Residue changes in a minibinder against an HTH hxlR-type domain protein

The target is an HTH hxlR-type domain-containing protein from Prevotellaceae, possibly one domain of it: MVVDPQFPTCPIRNVLSRLCGLDALWVILVLAERVSGSMEQLCWGIVGMKHQQVVSAVRILMEDHLVEKSSGVYRLSPLGQSVLPYVKELVGWCEMQTKC
The binder is an 80-residue minibinder, and the starting design, the first incumbent, is: SLNFRGMSFDEAKEKSVEILIEELGLSPEEARRIVDELAEIVEEMAKGDSSARAPLLQPIVAIYIPLYRRRREEAEAAQQ

The two are predicted to dock like this:
Amino acid sequence: MVVDPQFPTCPIRNVLSRLCGLDALWVILVLAERVSGSMEQLCWGIVGMKHQQVVSAVRILMEDHLVEKSSGVYRLSPLGQSVLPYVKELVGWCEMQTKC
Amino acid sequence: SLNFRGMSFDEAKEKSVEILIEELGLSPEEARRIVDELAEIVEEMAKGDSSARAPLLQPIVAIYIPLYRRRREEAEAAQQ
């Protein structure tokens, strides 16, 4: 059976594929550590990611309701907070490097 | 500590199917199809480390559940 990635089931799989990408996981962790941050603060807080990569990751996380923006500052949404323990578990298993 | 301690990857997949049926009310067929897709993501993350596959599947299933519920709520709201 062929599944089009733009159908409802496929969008959820695509969200998980983006979330399991390193860019999105690190943005979540930075926001969890710092509570909130402007786009510029996030770009400086994640060494090894280009500005465009950080912007793209934040946009995706907002589309998936994991990150919200208020007064120019970004933070984890309630949904983002609820998945944070599992994000930390994924990062621990992947042994991802941080360049901070 | 590992929730899927001592499980093979196949056993972890079967456990995940049971969890999705219980938590989301899915048919066995749909739950298995979803677990197969999640297993693909796990294989990519494990990068050939077979001992990581079962431990990675558990948190991925745990993240999947609230995301699925959110999307279902959105779909229901759009129909009203």
């Amino acid at each position: 059976m062929v599944v089009d990635p733009q159908f409802p089931t496929c969008p959820i799989r695509n969200v998980l594929s983006r979330l399991c990408g390193l860019d999105a996981l690190w943005v979540i962790l930075v926001l969890a550590e710092r509570v909130s941050g402007s786009m510029e603060q996030l770009c400086w807080g994640i060494v090894g990611m280009k500005h465009q990569q950080v912007v793209s990751a934040v946009r995706i996380l907002m589309e998936d309701h994991l990150v919200e923006k208020s007064s120019g500052v970004y933070r984890l949404s309630p949904l983002g907070q609820s998945v944070l323990p599992y994000v930390k578990e994924l990062v621990g298993w992947c042994e991802m490097q941080t360049k901070c | 500590s590992l929730n899927f301690r001592g499980m093979s990857f196949d056993e972890a997949k079967e456990k995940s199917v049971e969890i999705l049926i219980e938590e989301l009310g899915l048919s066995p067929e749909e739950a298995r199809r979803i677990v197969d897709e999640l297993a693909e993501i796990v294989e990519e993350m494990a990068k050939g480390d077979s001992s990581a596959r079962a431990p990675l599947l558990q948190p991925i299933v745990a993240i999947y559940i609230p995301l699925y519920r959110r999307r279902r709520e959105e779909a229901e709201a759009a129909q009203q």
Structures and binding changes alike come from a computational model that scores predicted interfaces; nothing here is measured.

What happens when binder helix 3 takes three changes at once, Ile60 to Tyr, Tyr64 to Trp and Arg70 to Lys? The predicted effect is negative, and the starting design stays the incumbent. There, Ile60 rests on the target's Leu90, Tyr64 covers Ile12 and Leu16, and Arg70 lies along His65 and Leu79. The model cannot place the variant with confidence, so there are no new contacts to compare. The added bulk of Tyr and Trp may be hard to fit against this greasy surface, but the changes are not separated.

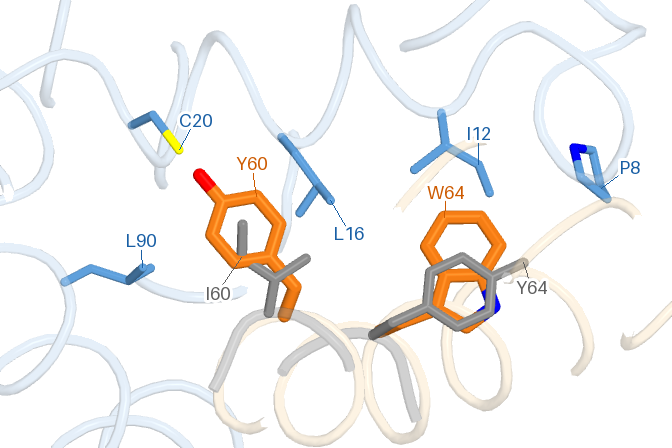
Close-up of Tyr64 to Trp and Ile60 to Tyr, with the old side chains gray, the new ones orange and the target's Pro8, Ile12, Leu16, Cys20 and Leu90 blue. The close-ups each come from a single predicted structure, whose polar contacts are dashed; some don't hold up in repeat predictions, and the text doesn't count them.

Can binder helix 2 accept a charge and a ring together, through Ile41 to Glu and Met45 to Phe? The pair is predicted to be roughly neutral, so neither change is carried forward. Ile41 sits on the target's Arg13 and Leu16 in the incumbent, while Glu41 forms a salt bridge with Arg18. Met45 touches Cys20 and Leu90, whereas Phe45 meets Pro11 and Asn14. The whole binder shifts, and Glu40 loses its salt bridge with Arg13. A new charge pairing may be offsetting the lost one, though the shift makes any single cause uncertain.

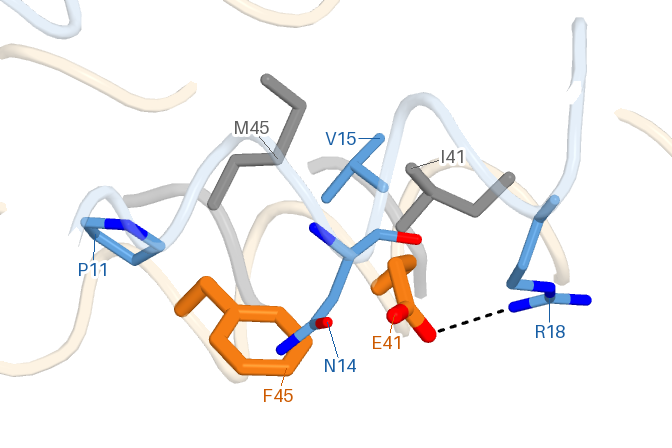
Close-up of Met45 to Phe and Ile41 to Glu, with the old binder laid onto the new pose and the target's Pro11, Asn14, Val15 and Arg18 drawn.

How does the starting design respond to Glu37 to Asp in helix 2 with Ala62 to Ser and Arg70 to Gln in helix 3? Computed binding goes up by a large margin, and this variant becomes the incumbent, carrying all three changes. Asp37 still lies against the target's Arg13, and Ser62 still meets Tyr86. Gln70 keeps Leu79 but gives up His65, and Glu74 loses its hydrogen bond to that same His65. Arg71 gains contact with Pro11. These modest differences do not explain so large a gain, and the trial cannot say which change matters.

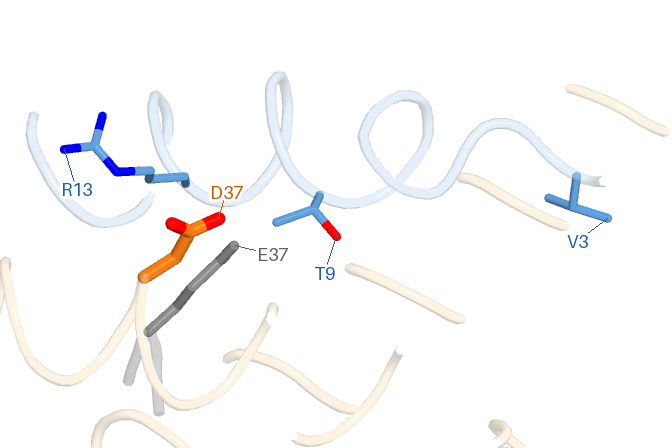
Close-up of Glu37 to Asp, with the target's Val3, Thr9 and Arg13 drawn.

What if Leu56, near the start of helix 3, becomes Lys? Predicted affinity falls steeply, and the incumbent is kept. Leu56 lies against the target's Trp93, and the model finds no trustworthy placement once Lys replaces it. As this is the only change, the loss belongs to it. The likely reason is that a charged side chain is a poor partner for the broad, mostly apolar face of a tryptophan.

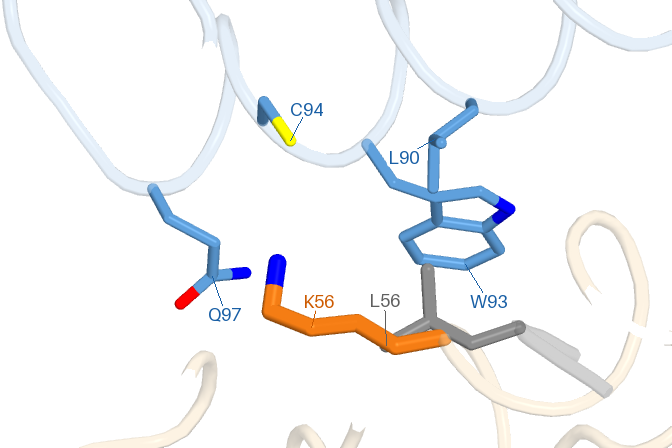
Close-up of Leu56 to Lys, with the target's Leu90, Trp93, Cys94 and Gln97 drawn.

Would smaller side chains do, with Met45 to Ala and Leu56 to Val, alongside Glu74 to Gln? This variant is predicted to be strongly deleterious, and the incumbent does not move. Met45 spans the target's Cys20 and Leu90; Ala45 keeps Cys20 and reaches Trp93 but loses Leu90. Val56 still meets Trp93. Glu74 only grazes His65 beforehand, and Gln74 has no lasting contact. Ile60 picks up Leu16. The trimmed side chains probably bury less apolar surface, although the blame cannot be divided among the three changes.

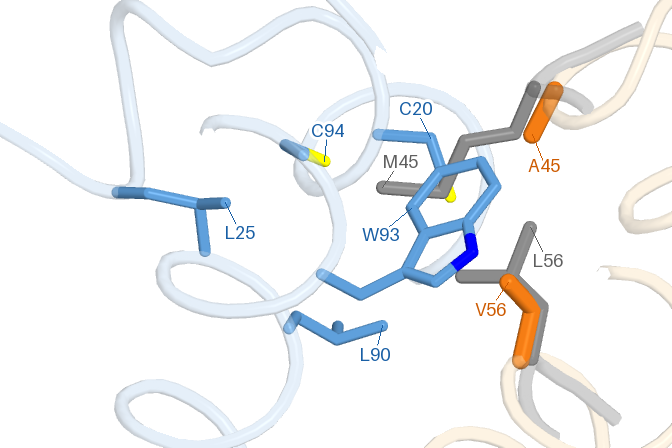
Close-up of Met45 to Ala and Leu56 to Val, with the target's Cys20, Leu25, Leu90, Trp93 and Cys94 drawn.

Does Leu38, at the edge of the interface on helix 2, tolerate a change to Met? Computed binding goes down, and Leu38 stays in the incumbent. Both Leu38 and Met38 make only slight contact with the target's Leu16, so the residue's own contacts say little. Its neighbors do rearrange: Ile63 loses Leu16, Leu67 trades Val15 for Leu66, and Pro66 trades Val83 for Leu79, while Pro55 gains Trp93. The more flexible Met may disturb how the helices settle, but the contacts do not prove it.

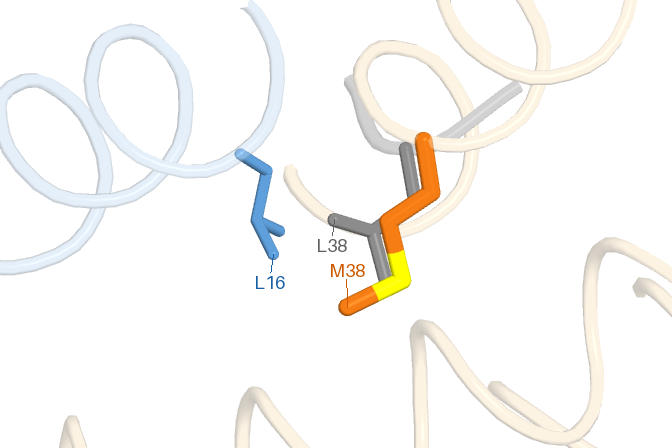
Close-up of Leu38 to Met, with the target's Leu16 drawn.

What do Pro59 to Ala, Pro66 to Lys and Leu67 to Trp do together along helix 3? The predicted effect is strongly negative, so all three are dropped. In the incumbent, Pro59 covers the target's Tyr86, Glu89 and Leu90, Pro66 sits on Val83, and Leu67 reaches Ile12, Val15, Leu16 and Leu79. No reliable pose emerges for the variant. A charge near Val83 and a much bulkier side chain among aliphatic residues both look unfavorable, but the trial does not show which change does the damage.

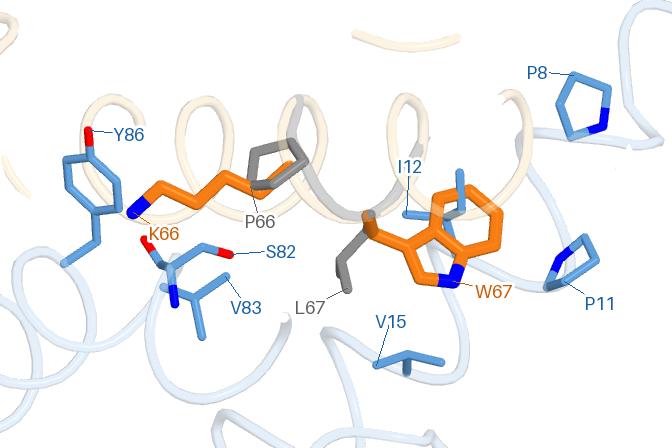
Close-up of Leu67 to Trp and Pro66 to Lys, with the variant laid onto the incumbent's pose and the target's Pro8, Pro11, Ile12, Val15, Ser82, Val83 and Tyr86 drawn.

Can helix 3 take Ile63 to Leu together with Pro66 to Asp? Predicted affinity falls by a large margin, and the incumbent stands. Ile63 touches the target's Leu16, Leu19, Val83 and Tyr86; Leu63 keeps all but Leu19. Asp66 leaves Val83 for Tyr86, where it also forms a hydrogen bond. Elsewhere, Asp37 gains a salt bridge with Arg13 as Glu40 loses its own, and Leu67 gives up Val15. The new polar contacts evidently do not make up for the loss; an acid beside apolar Val83 is a plausible cause, though not an isolated one.

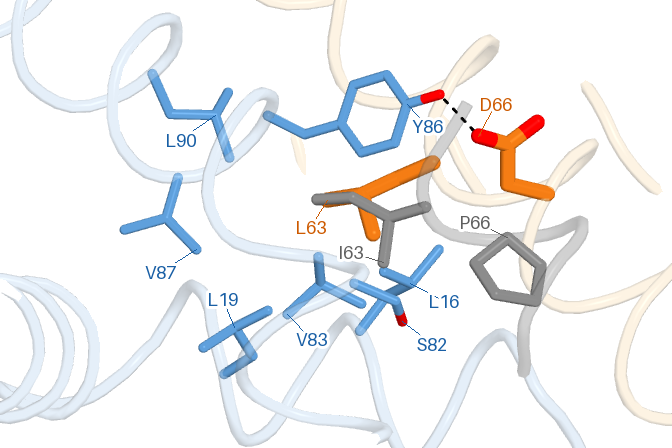
Close-up of Ile63 to Leu and Pro66 to Asp, with the target's Leu16, Leu19, Ser82, Val83, Tyr86, Val87 and Leu90 drawn.

And if Pro66 becomes Ile, with nothing else altered? Computed binding goes up by a large margin, and Ile66 joins the incumbent. Pro66 meets only the target's Val83, while Ile66 also touches Ser82 and Tyr86. Ile41 gains Ser17; in exchange, Leu67 loses Leu16 and Arg71 loses Pro11. Since this is a lone change, the gain is its own. The probable reason is that Ile, uncharged and larger than Pro, covers more of this mainly apolar patch.

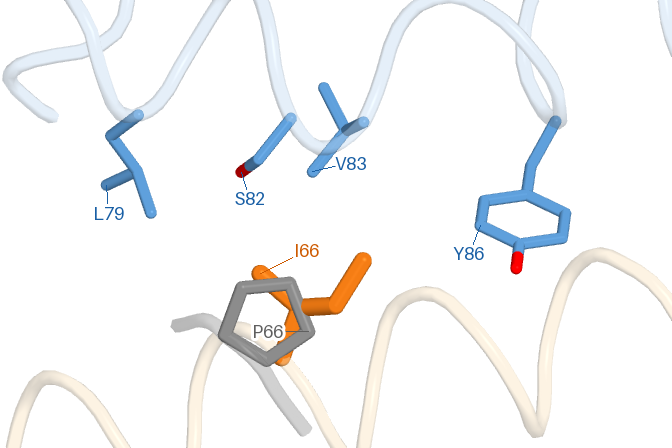
Close-up of Pro66 to Ile, with the target's Leu79, Ser82, Val83 and Tyr86 drawn.

How does the interface cope with Ile41 to Val in helix 2 and Leu67 to Arg in helix 3? The pair is predicted to be strongly deleterious and goes no further. In the incumbent, Ile41 sits against the target's Leu16, Ser17 and Cys20, and Leu67 against Ile12, Val15 and Leu79. The variant has no dependable placement. Arg brings a positive charge into a greasy cluster, which is the likelier problem, but Val is not cleared by this result.

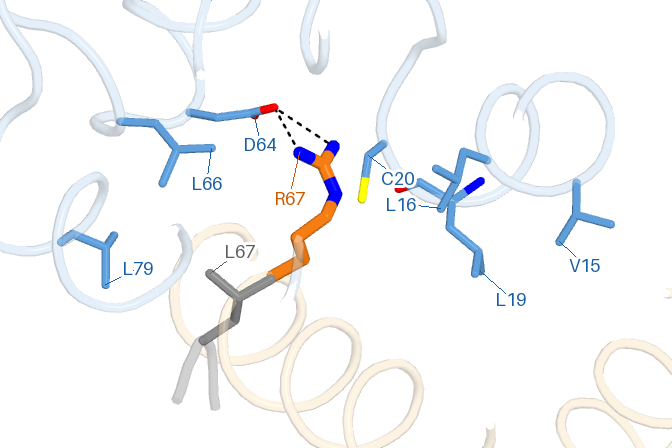
Close-up of Leu67 to Arg, with the target's Val15, Leu16, Leu19, Cys20, Asp64, Leu66 and Leu79 drawn.

What follows from Asp37 back to Glu, with Ile60 to Leu and Leu67 to Phe? Computed binding hardly moves, and the incumbent keeps its own residues at all three positions. Glu37 adds a salt bridge to the contact Asp37 already has with the target's Arg13. Leu60 holds Leu90 but loses Leu16 and Cys20. Phe67 keeps Ile12, Val15 and Leu79 and adds Leu16, Leu66 and Val83. Gains at two positions may be canceling a loss at the third, which would fit the flat result.

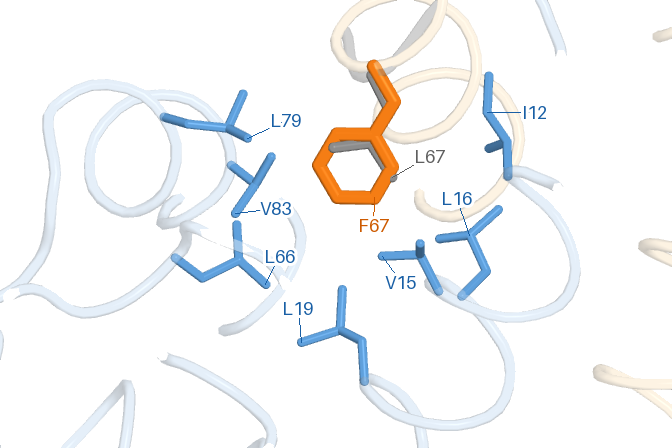
Close-up of Leu67 to Phe, with the target's Ile12, Val15, Leu16, Leu19, Leu66, Leu79 and Val83 drawn.

Is Tyr a workable replacement for Met45 in helix 2? Predicted affinity falls, and Met45 remains in the incumbent. Met45 bridges the target's Cys20 and Leu90; Tyr45 holds Cys20 but exchanges Leu90 for Leu25. With no other change involved, the drop can be assigned to Tyr. Its polar hydroxyl is probably less at home than Met in such apolar surroundings.

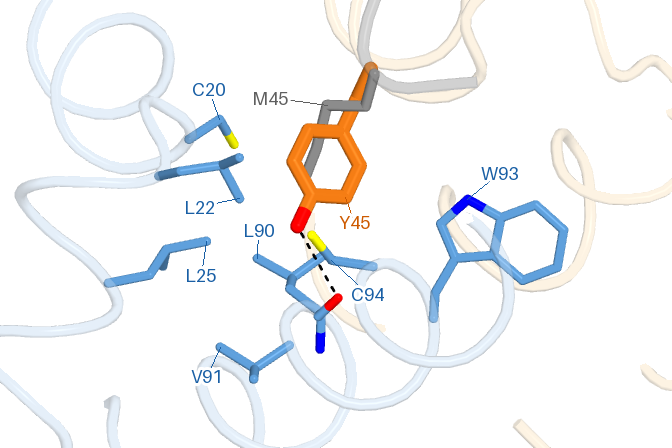
Close-up of Met45 to Tyr, with the target's Cys20, Leu22, Leu25, Leu90, Val91, Trp93 and Cys94 drawn.

What do two methionines and a lysine do in helix 3, as Leu56 to Met, Ile60 to Met and Leu67 to Lys? The predicted effect is strongly negative, and the incumbent is unchanged. Before the changes, Leu56 lies on the target's Trp93, Ile60 on Leu16, Cys20 and Leu90, and Leu67 on Ile12, Val15 and Leu79. The variant's pose is too uncertain to read. The lysine's charge amid aliphatic neighbors is a natural suspect, but this trial does not single it out.

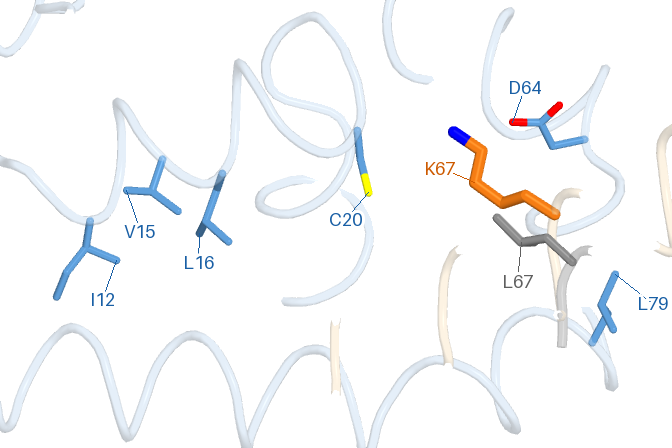
Close-up of Leu67 to Lys, with the target's Ile12, Val15, Leu16, Cys20, Asp64 and Leu79 drawn.

What does Leu67 to Lys do on its own? Computed binding goes down by a large margin, so Leu67 stays. Leu67 again starts from Ile12, Val15 and Leu79 of the target, and again no firm placement is found for Lys67. This lone change is therefore enough to cause a large predicted loss, most likely because a charge is costly to bury among greasy side chains. What the two methionines contribute in the previous variant is still unknown.

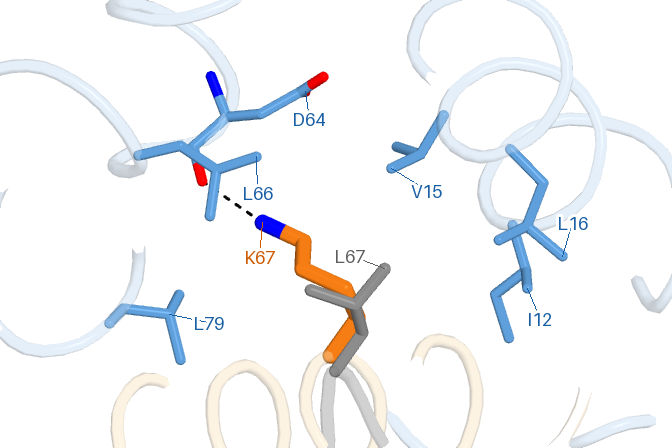
Close-up of Leu67 to Lys as a lone change, with the target's Ile12, Val15, Leu16, Asp64, Leu66 and Leu79 drawn.

Can the two ends of the helix 3 contact surface change together, with Ala52 to Leu and Tyr68 to Phe? The pair is predicted to be beneficial, a plain gain, and both changes enter the incumbent. Ala52 only brushes the target's Trp93, whereas Leu52 rests firmly on Trp93 and Gln97. Phe68 stays on Ile12, just as Tyr68 does. The larger apolar side chain beside Trp93 offers a reasonable explanation, but the trial does not separate it from the loss of the tyrosine hydroxyl.

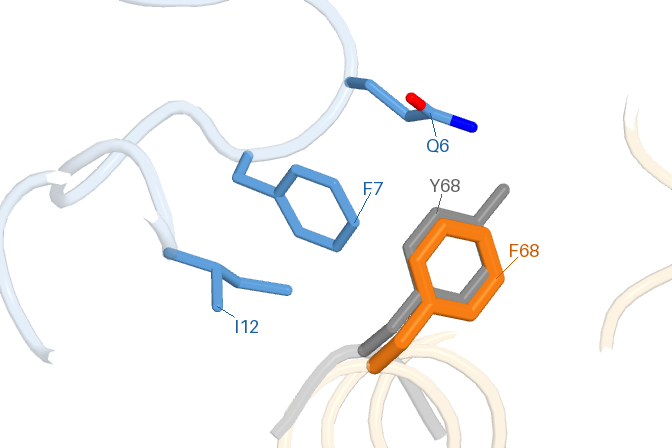
Close-up of Tyr68 to Phe, with the target's Gln6, Phe7 and Ile12 drawn.

Would Leu56 to Gln, Gln58 to Asn and Leu67 to Ile improve helix 3? Predicted affinity falls, and none of the three is kept. Gln56 still touches the target's Trp93 and adds a hydrogen bond to Gln97. Gln58 has a marginal contact with Glu89, which Asn58 lacks. Ile67 retains Ile12 and Leu79 but loses Val15. The added hydrogen bond apparently does not offset what is lost, perhaps because a polar side chain suits Trp93 less well than Leu does.

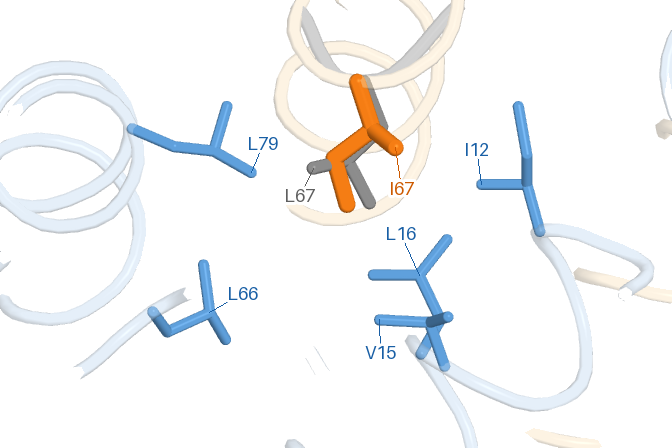
Close-up of Leu67 to Ile, with the target's Ile12, Val15, Leu16, Leu66 and Leu79 drawn.

What of Leu56 to Ser paired with Ile66 to Tyr? This variant is predicted to be strongly deleterious, and the incumbent holds. Leu56 covers the target's Trp93, and Ile66 covers Ser82, Val83 and Tyr86; the model offers no convincing pose after the changes. Ser is small and polar, so it probably gives Trp93 little apolar cover. Whether Tyr66 also does harm cannot be told from the pair.

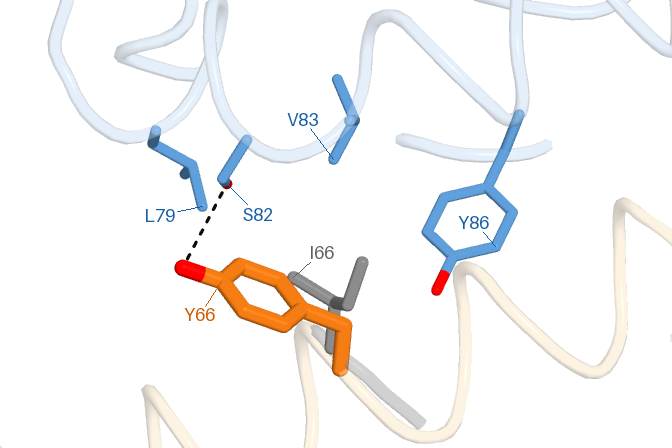
Close-up of Ile66 to Tyr, with the target's Leu79, Ser82, Val83 and Tyr86 drawn.

Which design comes out best? It is the variant that brings in Leu52 and Phe68, on top of Asp37, Ser62, Gln70 and Ile66 from earlier gains. Its computed binding is far above that of the starting design, and its interface is predicted with confidence: SLNFRGMSFDEAKEKSVEILIEELGLSPEEARRIVDDLAEIVEEMAKGDSSLRAPLLQPIVSIYIILFRQRREEAEAAQQ

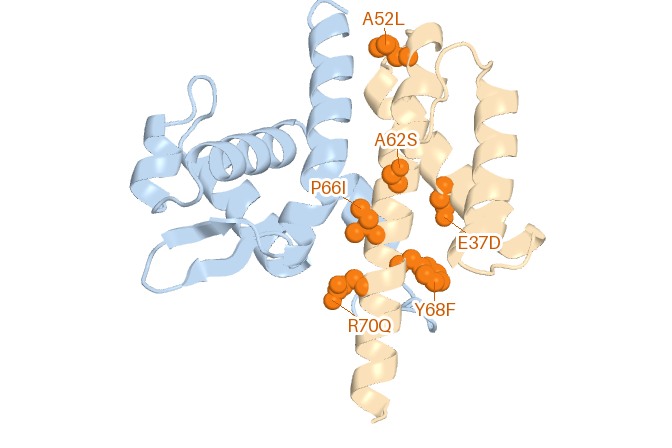
The whole final complex, with the target pale blue, the binder pale orange and the side chains that differ from the start shown as orange spheres.

What, then, does this target want from a binder? The predictions favor a mostly apolar helix 3 supported by helix 2. Near the target's Trp93, position 56 calls for Leu: Lys alone is heavily penalized, and every variant with Val, Met, Gln or Ser there also loses, though always in company. Leu52 probably adds useful cover on Trp93 and Gln97.

Position 67 needs an uncharged, greasy side chain against Ile12, Val15 and Leu79. Lys alone is strongly unfavorable; Arg and Trp appear only in losing combinations, while Phe sits in a neutral one. At position 66, Ile is clearly preferred to Pro, and Lys, Asp and Tyr all occur in variants that fall sharply.

On helix 2, Met45 suits Cys20 and Leu90 better than Tyr does, and Leu38 is preferred to Met even at the edge. Ile60, Ile63 and Ile41 provide further apolar contact, but their replacements are never tested alone. Acids belong near the target's Arg13, where Glu40 forms a salt bridge and either Asp or Glu seems acceptable at position 37. At the far end of helix 3, Arg71 hydrogen-bonds to the backbone of Cys10.

The main things to avoid, as far as the predictions go, are charges at positions 56 and 67, and trading apolar cover for a new hydrogen bond. The benefits of Asp37, Ser62 and Gln70 remain a shared result, as do those of Leu52 and Phe68.